# Minibinder design against ATPase P

The target was ATPase P from Halodesulfovibrio, possibly a single domain of it.

Target sequence: MLKVAIPGFEPMEFKHLVLDFNGTIAFDGTIIQGVEPAISMLSQLLTIHILTADTNQNVAQEVAHLPVITKIVNSAYQPQEKMEYVNALGPDSVCAIGNGNVDTSMLETAELGIAILGPEGLSPKALAAADVLMPDIVNALESLVNSSRLKATLRT

Starting minibinder: MPDTLADRLREKNRRHMALMLAALEAGEVEGFIALPRESGAVVIRVVHRGQNIAARFSPENVSPRDLAIARGMEPNDPEDMRAAIAILRRTLAR

Structure prediction before any mutation:
Amino acid sequence: MLKVAIPGFEPMEFKHLVLDFNGTIAFDGTIIQGVEPAISMLSQLLTIHILTADTNQNVAQEVAHLPVITKIVNSAYQPQEKMEYVNALGPDSVCAIGNGNVDTSMLETAELGIAILGPEGLSPKALAAADVLMPDIVNALESLVNSSRLKATLRT
Amino acid sequence: MPDTLADRLREKNRRHMALMLAALEAGEVEGFIALPRESGAVVIRVVHRGQNIAARFSPENVSPRDLAIARGMEPNDPEDMRAAIAILRRTLAR
């Protein structure tokens, strides 16, 4: 479980981190530099899920060495399938990160929805549904690591 | 427009509270549970038409009495579901 301190709000607790692949953690099918070390660290506190509409084996091969669960969503129904995936996990325990129109419902449903300005841009609709905008995926992932309540609890 | 992350979270929670109230008042809730948090907040989770609706009750949005009621709610108890409706109505009326 990841505990996150939120200025001006009570701390939040998450069991799940849900990440879109293309446009969020990857560009041109390749994971963005800095993402893998952050995933490795967060996987000790969270179950990490990667959502993709890409049915070819390239995504599976790209993440095969990472401690993550991959979910293939139907490209024709992405917004609904992404939202339903988050919903099924228990939305009150999910942090979700995305950038595109298809992430809008997922970001609204999750307890914490993070929008990023990714290498493919950011949808105004996704931004409007998100709770916070972070400048990029590495910044977003590292802010979760640095905001961990575990660090504050262990300090005593 | 909300200025801070905290403000956006409060507004989102109010939208979820409204969805939860509507589901409870419709009377066909498939699941109802209270989930206490280490922060002292209580998350209420309702299942309606196969979907989870979750809302957070906390010292900032409900009275100390209402929070204590929420903390003691039993799964799928009809009286506790009615109490949740009453709390949601008071909270959303503000």

All structures and outcomes here were computational predictions, not measurements.

## Helix 1 and the contacts around target F9 and E10

Trial 1, R15L, was predicted to impair binding severely. In the binder's first helix, R15 had formed a salt bridge with target E108. Leucine could not supply that charge, which may explain why the variant had no reliable placement on the target.

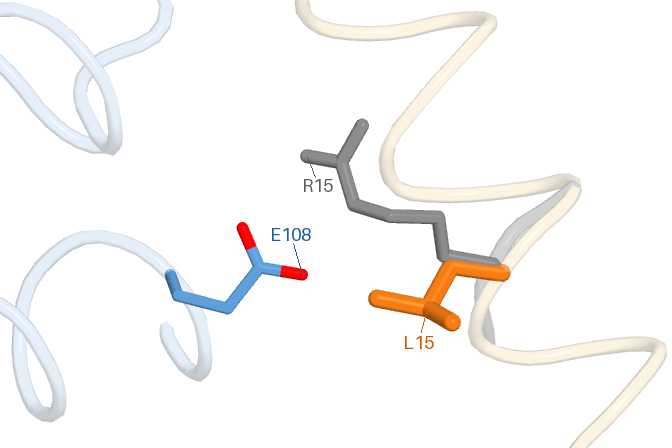
R15L laid onto the earlier design's pose near target E108, with the old side chain gray, the new one orange and target residues blue. Throughout, dashed lines are the polar contacts of just the one model drawn; a bond that most other predictions lack is treated as absent in the text.

Trial 2, S58Y, ranked about level with the incumbent, still the starting design. The binder's loop serine had only grazed target E10, whereas tyrosine lay against both F9 and E10. Losses elsewhere, including the hydrogen bond from binder H16 to the backbone of target E108, may have offset the added contact.

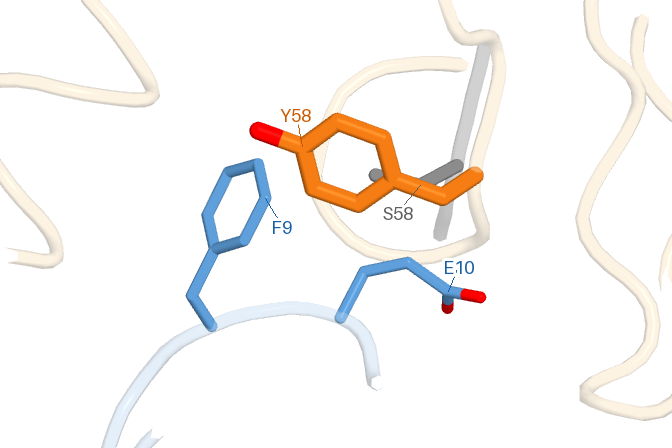
S58Y beside target F9 and E10.

In trial 3, E38N+S58F, predicted affinity was far lower. Binder loop residue E38 had made a salt bridge with target K3 and a backbone hydrogen bond to E13, and asparagine kept neither. F58 covered target F9 and E10 much as tyrosine had done without harm, so E38N was the likelier cause, though it was not tested alone.

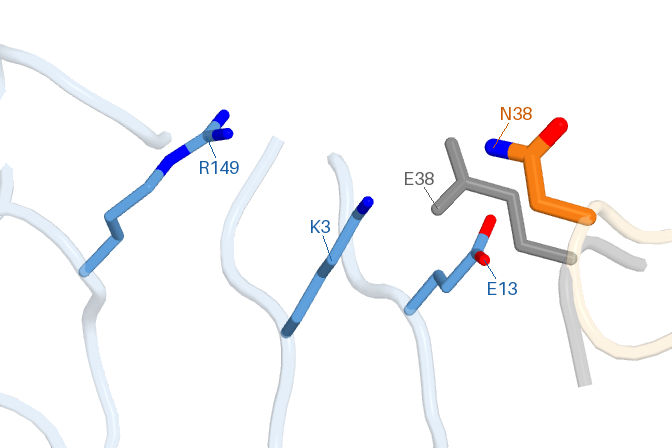
E38N with target K3, E13 and R149.

With R56Y+E60Y in trial 4, the modelled interface deteriorated. On binder strand 3, R56 had formed salt bridges with target E10 and E111. Tyrosine still touched both and hydrogen-bonded to E111, but carried no charge, while Y60 in the nearby loop spread over target G8, F9 and E10. The lost charge pairing plausibly outweighed the extra aromatic contact, although the swaps were not separated.

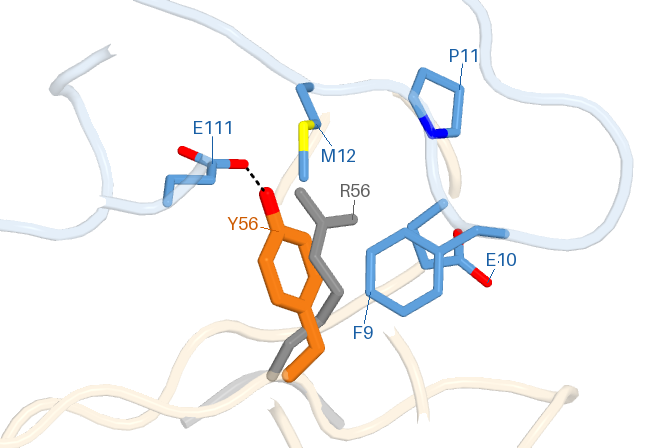
R56Y among target F9, E10, P11, M12 and E111.

Trial 5, K12E, ranked far worse. From helix 1, binder K12 had hydrogen-bonded to the backbone of target L107 and A110 and formed a salt bridge with D131. Glutamate could not donate those bonds and would probably be repelled by D131 and neighbouring E108. The prediction gave no dependable binding arrangement.

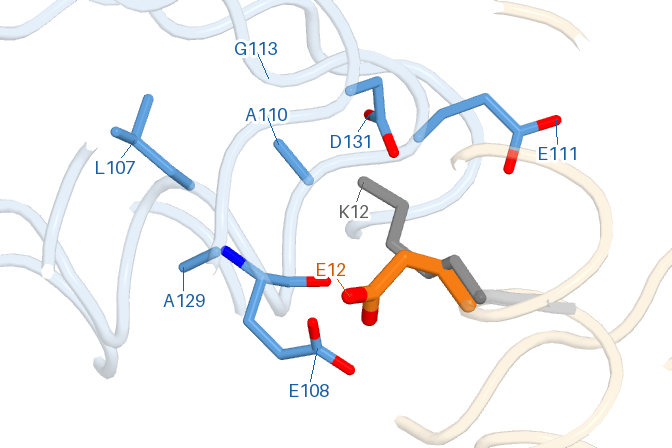
K12E laid onto the earlier design's pose near target L107, E108, A110 and D131.

Trial 6, F32I+E60R, was predicted to improve binding, and the pair became the new incumbent. Binder position 32, on strand 1, had no stable contact with the target before or after. E60 had sat unfavourably close to the like charge of target E10, whereas arginine formed a salt bridge with it and stayed against F9. That reversal was the more visible explanation, but a contribution from F32I could not be excluded.

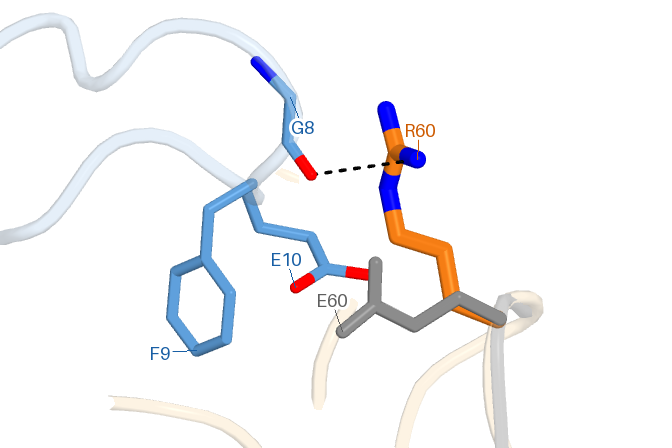
E60R beside target G8, F9 and E10.

## The strands and their adjoining loops

Predicted affinity fell sharply in trial 7, R15F+N52R, and the variant could not be placed with confidence. Phenylalanine removed the charge that binder R15 had paired with target E108. On strand 3, arginine replaced an asparagine that had hydrogen-bonded to the backbone of target N87 and touched P91. Given trial 1, losing R15 may have been enough, so little could be concluded about N52R.

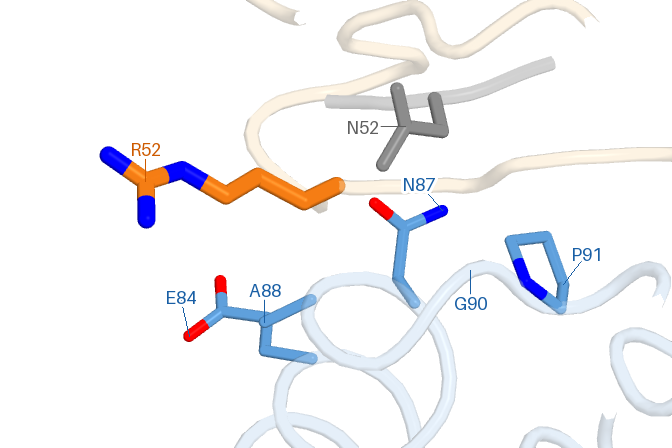
N52R laid onto the earlier design's pose near target E84, N87 and P91.

Trial 8, V62A, left predicted affinity essentially unchanged. Neither side chain at this binder loop position engaged the target consistently. Helix 1 gained a hydrogen bond to the target backbone in one place and lost one in another, with no evident net effect.

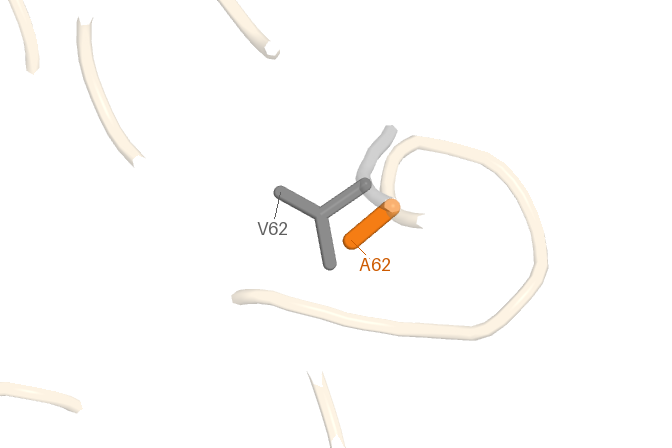
V62A, with no target residue close enough to be drawn.

I33N, in trial 9, also ranked alongside the incumbent. It put a polar side chain in place of a hydrophobic one on binder strand 1, but neither made lasting contact with the target, which probably explained the tolerance.

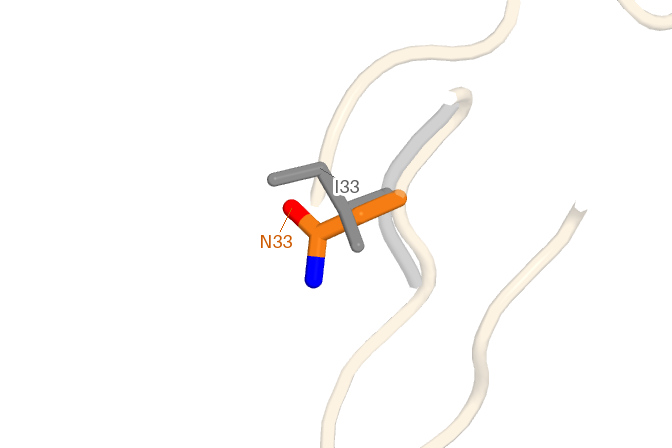
I33N, with no target residue near enough to show.

Trial 10, E38H+S39K, was predicted to impair binding. In this binder loop, H38 kept the backbone hydrogen bond to target E13 and added another hydrogen bond to it, but only touched K3, without a salt bridge. K39 rested against target P11 as serine had, and nearby binder R37 lost contacts with target E13 and D92. Both trials that replaced E38 thus gave up the K3 salt bridge and ranked worse, suggesting that it mattered, though each included a second swap.

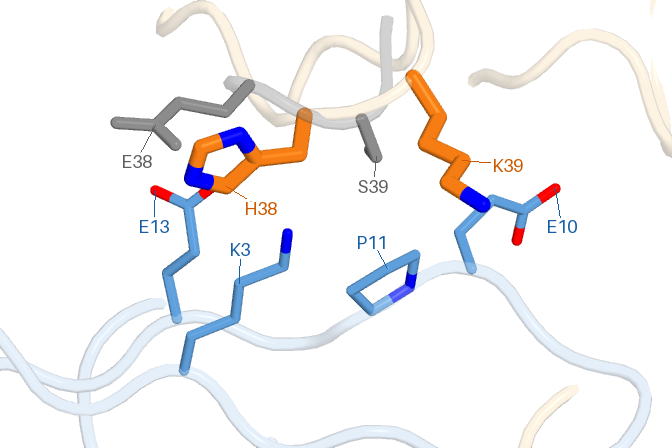
E38H+S39K with target K3, E10, P11 and E13.

The modelled interface improved with V46A in trial 11, and the swap joined F32I+E60R in the incumbent. Neither valine nor alanine at this site on binder strand 2 held a contact with the target. Elsewhere, binder R8 gained a hydrogen bond to the backbone of target D131, L9 reached I6 and S39 touched E10, while binder H16, R37 and N52 lost hydrogen bonds. A small shift in the fold was possible, but these mixed changes did not clearly explain the gain.

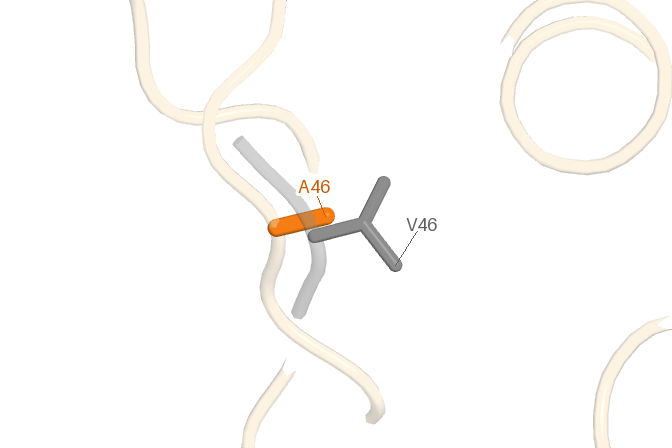
V46A, with no target residue within drawing range.

## The face of helix 1

Trial 12, A6Q, made no appreciable difference to the ranking. Near the start of the binder helix, glutamine touched target G8 just as alanine had, so the longer side chain found no new partner. Binder R10 lost its contacts with target G8 and F9 at no apparent cost.

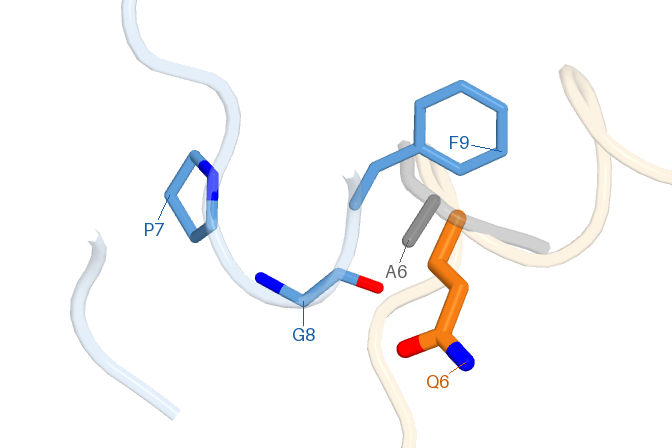
A6Q beside target P7, G8 and F9.

Predicted affinity held steady in trial 13, L19A. This position lay farther along the binder helix, and neither leucine nor alanine made persistent contact with the target, so shortening it seemed to take nothing from the interface.

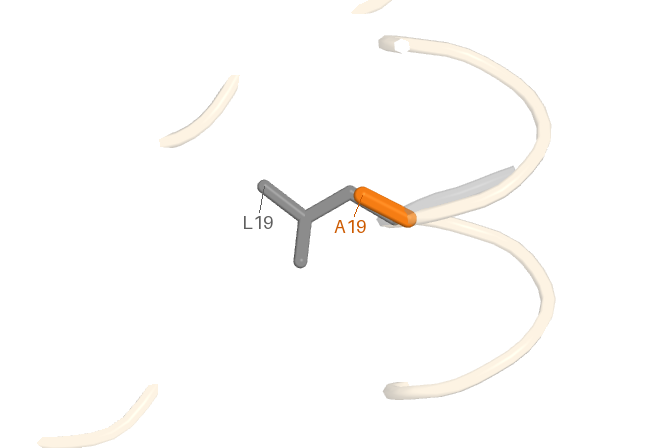
L19A, with no target residue close enough to appear.

With H16F+A41G in trial 14, the modelled interface deteriorated greatly. Binder H16 had hydrogen-bonded to the backbone of target E108 and touched T109, and phenylalanine kept only the T109 contact. On strand 2, glycine gave up the contact of A41 with target E10 and may have loosened the strand. Either swap could have been responsible, especially as trial 2 had lost the same H16 bond without ranking worse.

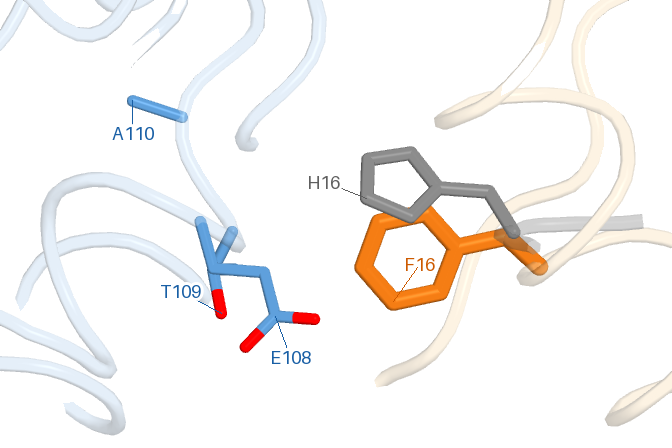
H16F beside target E108, T109 and A110.

Trial 15, L9V, ranked about the same as the incumbent. Binder L9 had nestled against target I6, F9, M12 and D131. The shorter valine no longer reached I6 but kept the rest, apparently enough to cover this largely hydrophobic patch.

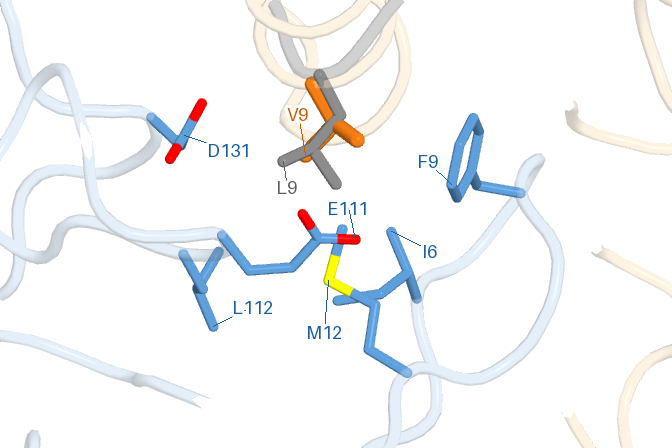
L9V among target I6, F9, M12 and D131.

In trial 16, K12N was predicted to impair binding severely, and no trustworthy arrangement of the complex emerged. Asparagine lacked the reach and charge with which binder K12 had engaged target D131 and the backbone of L107 and A110. Because a neutral replacement fared badly as well as an acidic one, the loss of lysine itself seemed to matter, beyond any repulsion.

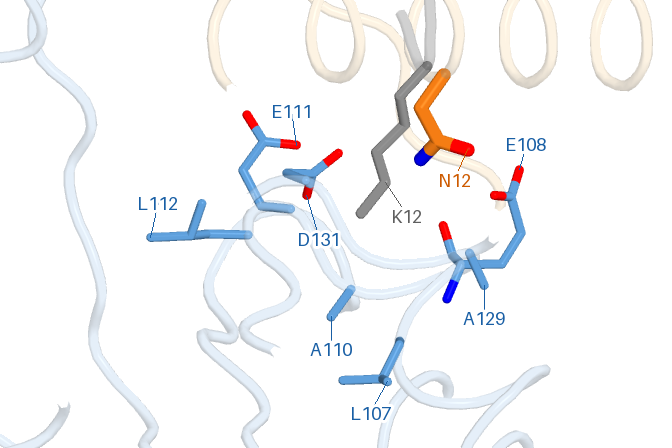
K12N laid onto the earlier design's pose near target L107, E108, A110 and D131.

## The resulting interface

The best design carried F32I+V46A+E60R. It ranked far better than the start, and its interface was predicted with confidence.

Final sequence: MPDTLADRLREKNRRHMALMLAALEAGEVEGIIALPRESGAVVIRAVHRGQNIAARFSPRNVSPRDLAIARGMEPNDPEDMRAAIAILRRTLAR

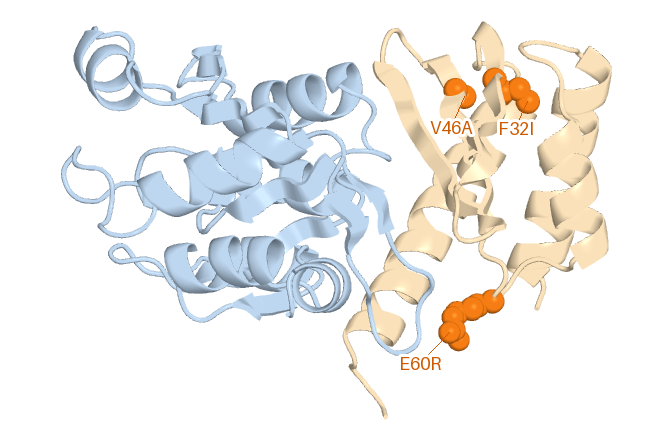
The final complex, with the target pale blue, the binder pale orange and the side chains changed by F32I+V46A+E60R as orange spheres.

The predictions favored long, positively charged side chains facing the target's acidic residues. The clearest evidence was for binder K12, against target D131 and the backbone of L107 and A110, and for binder R15, against E108. Paired swaps gave weaker support for R56 facing target E10 and E111, and for arginine over glutamate at binder position 60. In the final model, R60 hydrogen-bonded to the backbone of target G8 and no longer bridged to E10, so removing the like charge may have mattered more than that salt bridge. Binder R37 and R45 paired with target D92 but were never swapped.

An acid was favored at binder position 38, opposite target K3, and either leucine or valine served at position 9, against target F9 and M12. The results argued against neutral or acidic side chains at position 12, hydrophobic ones at 15, and making the H16F and A41G swaps together. Aromatic bulk at positions 58 and 60 showed no predicted benefit in the variants tried. Positions 6, 19, 33 and 62 tolerated their swaps, while V46A showed that a smaller residue without target contact could still raise predicted affinity.